The target was a carrier domain-containing protein from Burkholderiales.

Target sequence: MSQERFKKVCEAFQSAFGTDPGAIRENSEPGDIPGWDSLGHVRLVAELEQVFGTSFEVDEVMEMEDISAILRLLAAKGY

Starting minibinder sequence: SAGNDRLFAMFKDKMERVIRSGEPPPPSTVEDIRATAQLFKRNAGESPRVREQLDEIVRILREAAAEPPFAVLEAVANE

A model of the two together, with the target as the first chain:
Amino acid sequence: MSQERFKKVCEAFQSAFGTDPGAIRENSEPGDIPGWDSLGHVRLVAELEQVFGTSFEVDEVMEMEDISAILRLLAAKGY
Amino acid sequence: SAGNDRLFAMFKDKMERVIRSGEPPPPSTVEDIRATAQLFKRNAGESPRVREQLDEIVRILREAAAEPPFAVLEAVANE
């Protein structure tokens, strides 16, 4: 599991929600991080797309249940 | 069901709560709504169903924007 990948994911959370990187864990879920709720999730995805230079399909977006799932999806896409 | 159907249901739920509140949506909520509409717009060529969902999103936003607390949503609807 890449520390670089995790660091970039944290950057997306900071951009989307202003989240302190120290508050972010791989098992963090919507509801654990202020702002990461229903449609806030979609805004987070837009930030992830900017940070990683890729696009996500809606089905992929809906499968991002926690940070670990985000990391696995990014790894599967080659990032 | 397809991730588009789930996302559409989440949007409708959020909009109902926003309208019921009677208060202007905070900037973060406006940005969440904008990101969602743009994701549907990006995927509108996928199927007639997604195009119908986008059209309904626009109608919901315009109808809500007719009321003073939600006027900010008109810009999002005109995207």
């Amino acid at each position: 599991m890449s520390q670089e990948r995790f660091k970039k994911v944290c950057e997306a959370f900071q951009s989307a929600f202003g989240t302190d990187p120290g508050a972010i864990r791989e098992n963090s879920e919507p509801g654990d991080i202020p702002g990461w709720d229903s449609l806030g999730h979609v805004r987070l995805v837009a930030e992830l797309e900017q940070v990683f230079g890729t696009s996500f399909e809606v089905d992929e977006v809906m499968e991002m249940e926690d940070i670990s799932a985000i990391l696995r999806l990014l790894a599967a896409k080659g990032y | 069901s397809a991730g588009n159907d789930r996302l559409f249901a989440m949007f409708k739920d959020k909009m109902e709560r926003v309208i019921r509140s009677g208060e202007p949506p905070p900037p973060s909520t406006v940005e969440d709504i904008r990101a969602t509409a743009q994701l549907f717009k990006r995927n509108a060529g996928e199927s007639p169903r997604v195009r119908e969902q986008l059209d309904e999103i626009v109608r919901i936003l315009r109808e809500a924007a007719a009321e003073p607390p939600f006027a900010v949503l008109e810009a999002v609807a005109n995207e």

All structures and binding effects described here were predicted computationally, not measured.

## Step 1: N4W+A35L

Binder N4, in helix 1, lay against target V58, and binder A35, in helix 2, against target V42. Once N4W+A35L was introduced, the predicted interaction strengthened, and the variant became the incumbent, the best design so far. W4 stayed on target V58, L35 met target R43, and binder M10 reached target M62. Binder L39 left target V58, and binder R42 lost its hydrogen bond to the target F56 backbone. The larger hydrophobic side chains probably buried more surface, although neither was tested alone.

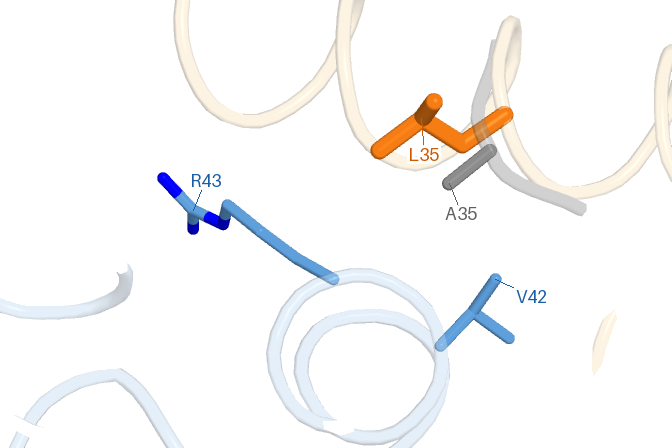
A35L beside target V42 and R43, with the old side chain in gray, the new one in orange and target residues in blue. Each close-up shows one of several predicted models, with close polar atoms joined by dashes; the discussion ignores those that don't recur across predictions.

## Step 2: L39Y+Q53L

Neither binder L39 (helix 2) nor Q53 (helix 3) touched the target consistently. The predicted effect of L39Y+Q53L on binding was about neutral, and the incumbent stood. Y39 rested on target V58 and hydrogen-bonded to the backbone of target F56 and V58, but binder S1 and G3 lost their hydrogen bonds to target D59. These changes may have cancelled out.

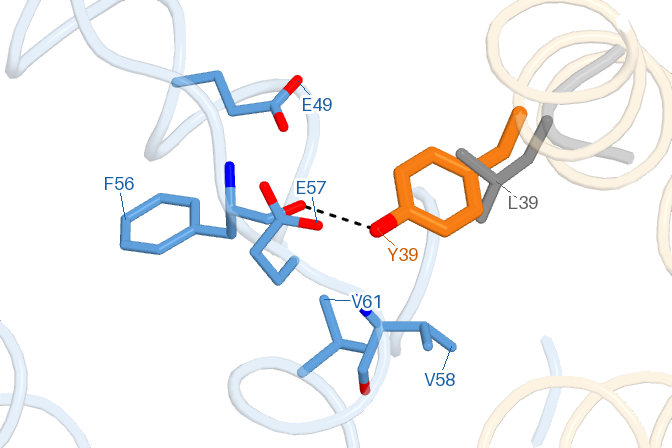
L39Y near target F56, E57 and V58.

## Step 3: D32N+L35Y

Binder D32, in helix 2, formed a salt bridge with target R43, touched target L39 and lay near the like-charged target D37; binder L35 also contacted R43. For the D32N+L35Y variant, predicted affinity fell sharply relative to the incumbent. No reliable binding pose emerged. Losing the charge, crowding target R43 with a ring, or both may have been responsible.

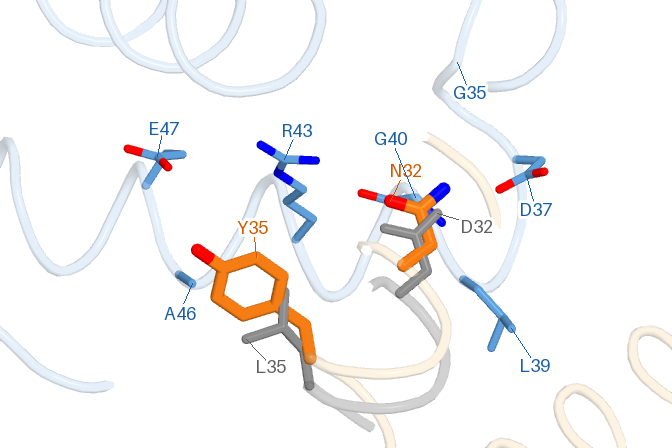
D32N+L35Y near target D37, L39, R43 and A46.

## Step 4: K14H+L39Y

Binder K14, in helix 1, leaned on target L39, while the binder's own L39 had no lasting contact. Carrying K14H+L39Y, the binder was predicted to bind less readily, and the pair was dropped. H14 kept the packing and hydrogen-bonded to target S38, while Y39 contacted target V58 and bonded to the target F56 backbone. These added contacts did not explain the decline.

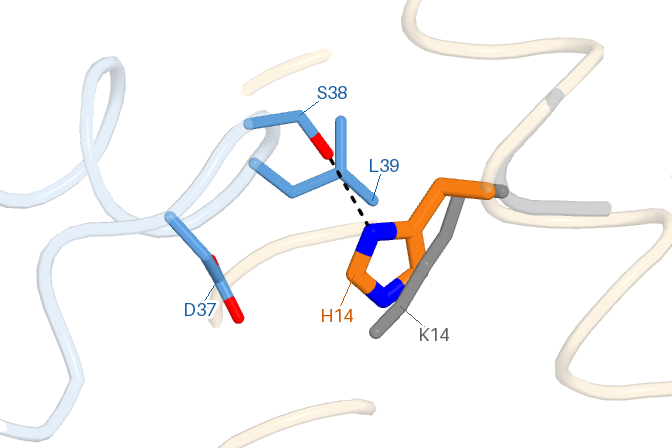
K14H near target D37, S38 and L39.

## Step 5: A2L+D32E

Binder A2, in helix 1, grazed target D59, and binder D32 paired with target R43. A2L+D32E gave what was predicted to be a much poorer binder than the incumbent, with no dependable placement. Glutamate preserved the charge, so its extra length or the added bulk at position 2 may have fitted badly.

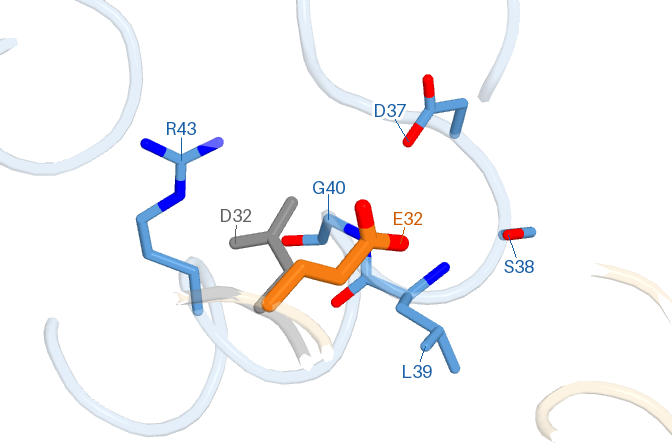
D32E, overlaid on the earlier design's pose, near target D37, L39 and R43.

## Step 6: R6Q+K14I

In binder helix 1, R6 contacted target M62 and K14 contacted target L39. With R6Q+K14I made, the binder was expected to bind far worse and could not be positioned with confidence. Both replacements removed long, positively charged side chains, which may have suited a site bordered by acidic residues.

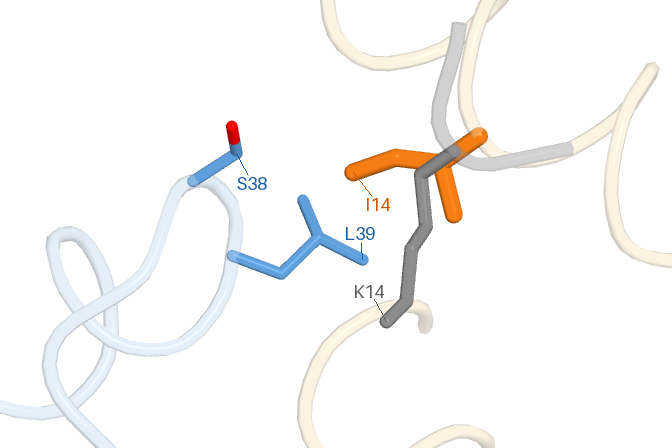
K14I beside target S38 and L39.

## Step 7: S1H+M10I

The binder's N-terminal S1 hydrogen-bonded to target D59, and its M10 sat against target S38 and M62. Once S1H+M10I was introduced, the modelled interaction weakened and the pose became uncertain. Branched isoleucine may have lacked methionine's flexible reach, or histidine may have disrupted the terminal hydrogen bond.

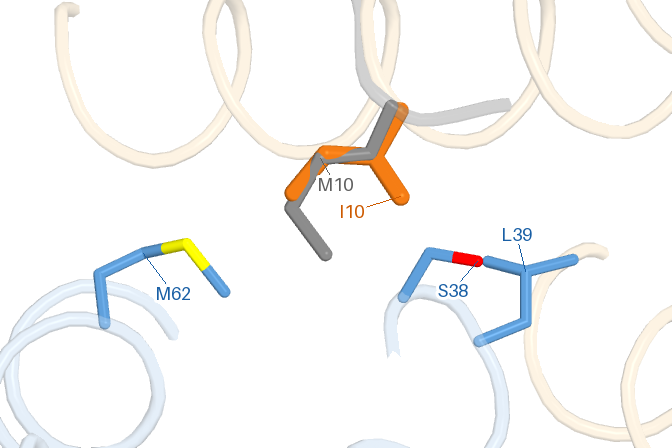
M10I near target S38, L39 and M62.

## Step 8: W4Q+L35A

Binder W4 and L35 rested on target V58 and R43, respectively. The computed effect of W4Q+L35A on binding, judged against the incumbent, was a reduction. No clear pose was obtained. As in step 1, hydrophobic bulk at one or both positions appeared useful.

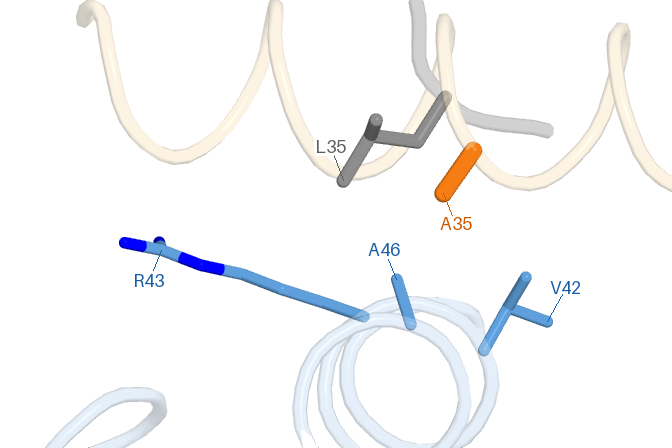
L35A near target V42, R43 and A46.

## Step 9: D32L+I33S

Binder D32 engaged target R43 and L39, and its neighbor I33 only brushed the latter. For the D32L+I33S variant, predicted affinity fell steeply, leaving the binding geometry unresolved. Leucine could not form a salt bridge, and the small, polar serine may have destabilized helix 2.

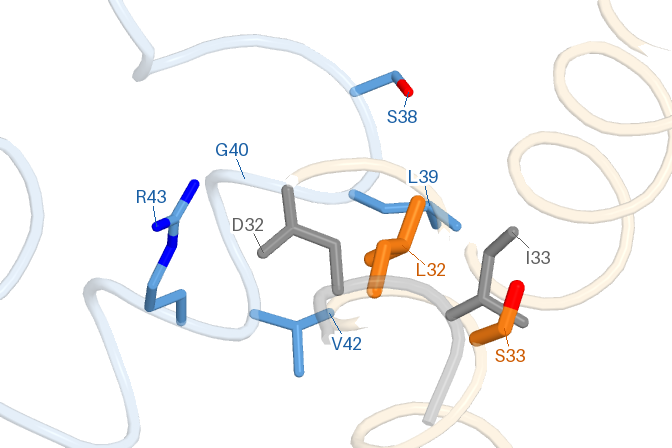
D32L+I33S, overlaid on the earlier design's pose, near target L39, V42 and R43.

## Step 10: A2M+G3D

Binder A2 lightly touched target D59, to which the backbone of binder G3 hydrogen-bonded. Bearing A2M+G3D, the binder was predicted to bind far less readily and had no trustworthy pose. Repulsion between the new aspartate and target D59 was plausible, although this variant also enlarged position 2, as in step 5.

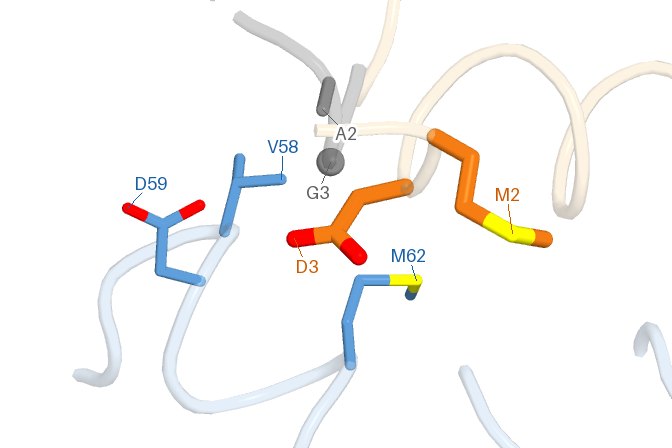
A2M+G3D near target V58, D59 and M62.

## Step 11: E16R+D32N

Binder E16, in helix 1, had no regular target partner, whereas D32 held the salt bridge to target R43. E16R+D32N yielded a poorer predicted binder than the incumbent. R16 made no stable contact, and N32 still touched target L39 but lost the bridge. That loss probably outweighed any relief of repulsion from target D37.

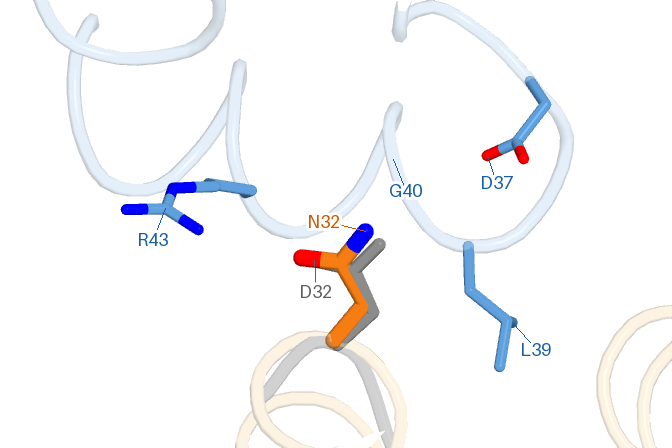
D32N near target D37, L39 and R43.

## Step 12: L54Y+P69E

Binder L54, in helix 3, and P69, in a loop, lay outside the interface. With L54Y+P69E made, the binder was expected to bind better and became the incumbent. Neither new residue engaged the target, so contacts did not explain the gain; an effect on the binder's own fold was possible.

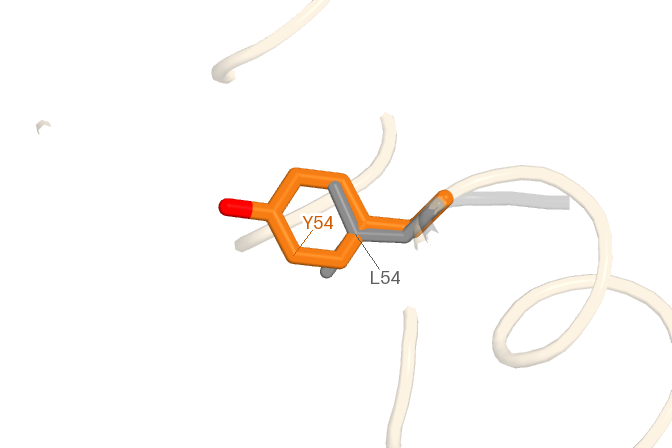
L54Y, with no target residue close enough to draw.

## Step 13: E23R+A37R

Binder E23, in a loop, and A37, in helix 2, lacked persistent target contacts. Once E23R+A37R was introduced, the predicted interaction remained essentially unaltered, and the incumbent was kept. Neither arginine found a target partner, which probably left the added positive charge with little influence.

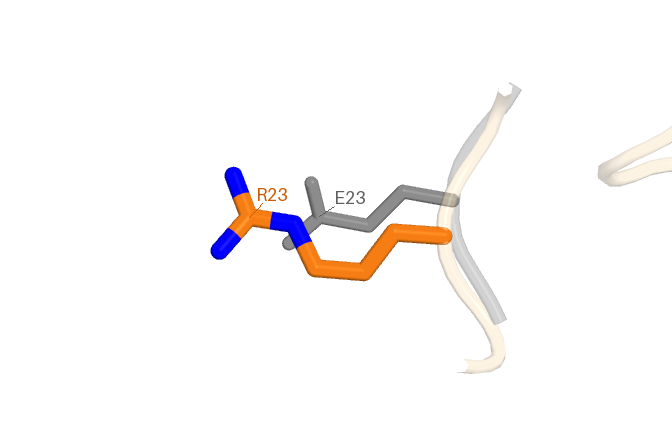
E23R, with no target residue within drawing range.

## Step 14: L7F+L35K

Binder L7, in helix 1, skimmed target V42, V58 and M62, and binder L35 lay along target R43. The predicted effect of L7F+L35K on binding was a large reduction, and no convincing complex resulted. Lysine may have repelled target R43, or phenylalanine may have been too bulky for the hydrophobic patch.

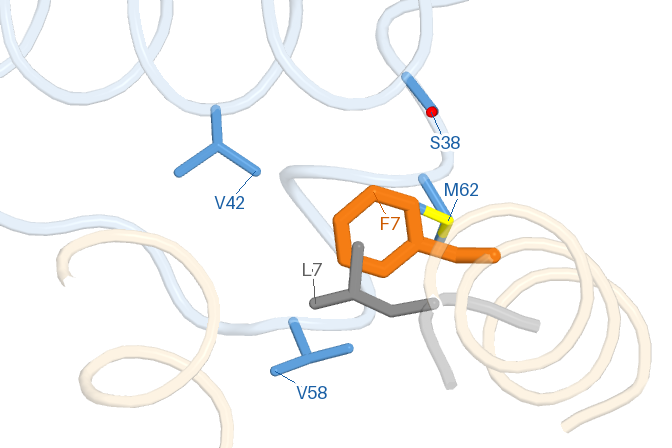
L7F near target V42, V58 and M62.

## Step 15: F11I+D32W

Binder F11, in helix 1, made marginal contact with target L39, while binder D32 touched that residue and paired with target R43. For the F11I+D32W variant, computed affinity fell far below the incumbent's, and the pose was indeterminate. Loss of the salt bridge was again a likely cause, perhaps compounded by tryptophan's size or altered packing at position 11.

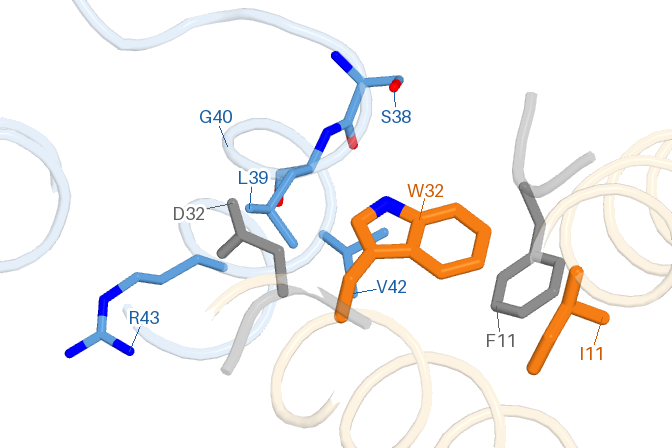
F11I+D32W near target L39, V42 and R43.

## Step 16: K14H+L39Y

Binder K14 still contacted target L39, and binder L39 still lacked a steady partner. Given K14H+L39Y, the binder was now predicted to bind more readily and became the incumbent. H14 touched target L39 and hydrogen-bonded to target S38; Y39 lay on target V58 and bonded to the backbone of target F56 and V58. In step 4, the same pair had fared worse, without L54Y+P69E and without the V58 hydrogen bond. Its value therefore seemed to depend on the surrounding sequence.

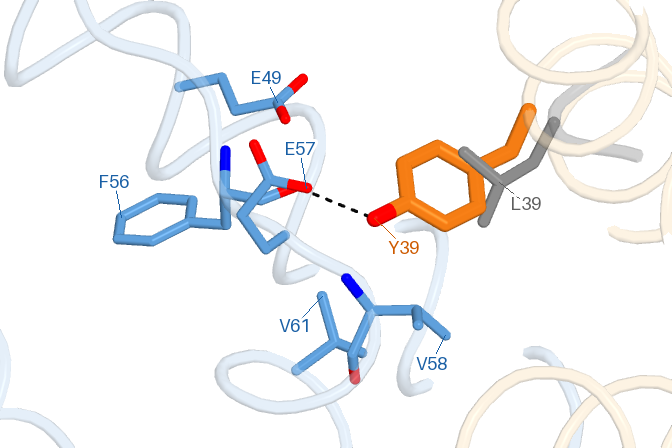
L39Y near target E49, F56, V58 and V61.

## Step 17: S28E+L35Y

In binder helix 2, S28 just reached target R43, and L35 rested against it. S28E+L35Y produced a far poorer predicted binder than the incumbent. E28 still only grazed target R43, while Y35 contacted target R43 and A46. Binder L7 and Y39 gained packing against target V58 and V42, respectively, but binder T36 lost target L39. The ring may have shifted helix 2 unfavorably, although the contacts did not account for so large a decline.

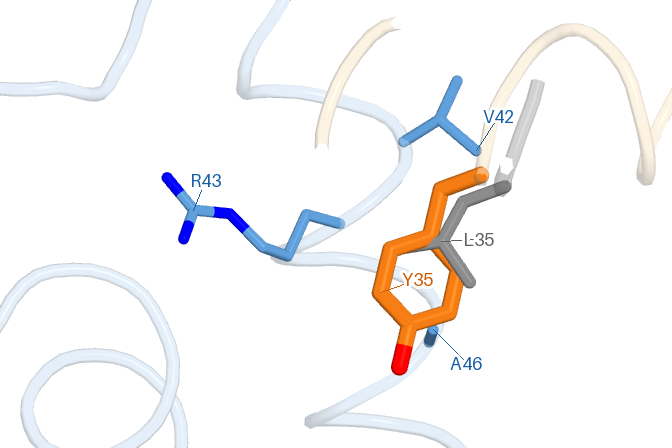
L35Y near target V42, R43 and A46.

## Step 18: D5E+Q53L

Neither binder D5, in helix 1, nor Q53, in helix 3, maintained a target contact. With D5E+Q53L made, the binder was expected to bind better and replaced the incumbent. The new residues also stayed off the interface, so contacts offered no explanation. Glutamate favors helices more than aspartate does and may have steadied helix 1, but its contribution was not isolated.

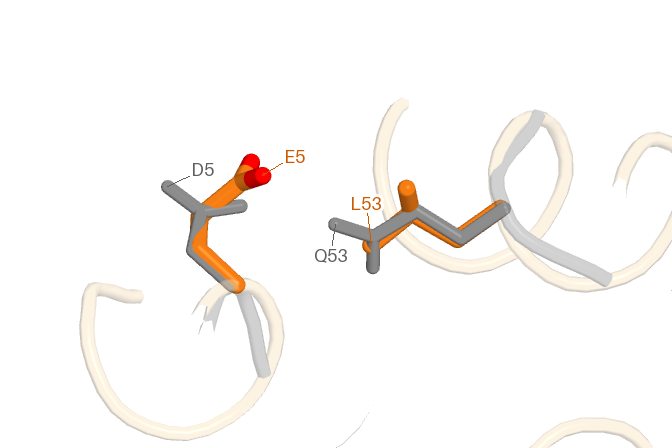
D5E+Q53L, with no target residue near enough to show.

## Final design and target preferences

The best design carried N4W+D5E+K14H+A35L+L39Y+Q53L+L54Y+P69E and was predicted to bind far better than the starting design, with a confidently modelled interface.

Final sequence: SAGWERLFAMFKDHMERVIRSGEPPPPSTVEDIRLTAQYFKRNAGESPRVRELYDEIVRILREAAAEPEFAVLEAVANE

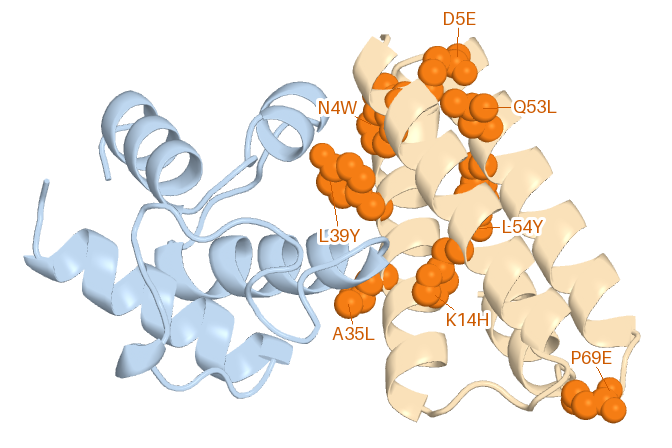
The whole final complex, with the target in pale blue, the binder in pale orange and side chains that differ from the start as orange spheres.

On binder helix 1, the predictions favored a large hydrophobic residue, W4, on target V58, and long, flexible side chains, R6 and M10, on target M62. Polar groups flanked this packing: binder S1 hydrogen-bonded to target D59, and binder H14 and R17 to target S38. On helix 2, they favored aspartate at position 32 for the salt bridge to target R43, a medium-sized hydrophobic residue at 35 against target R43 and A46, and, in the later background, tyrosine at 39 to reach the backbone of target F56 and V58. Binder T36 on target L39 and the salt bridge from binder R42 to target E49 also contributed contacts, but neither residue was varied.

Because replacements came in pairs, individual preferences remained inferences. The predictions disfavored every variant that replaced binder D32, even with glutamate, or exchanged L35 for alanine, lysine or tyrosine. They also disfavored variants that added bulk or negative charge near target D59, enlarged binder L7, or put isoleucine at binder position 10 or 14.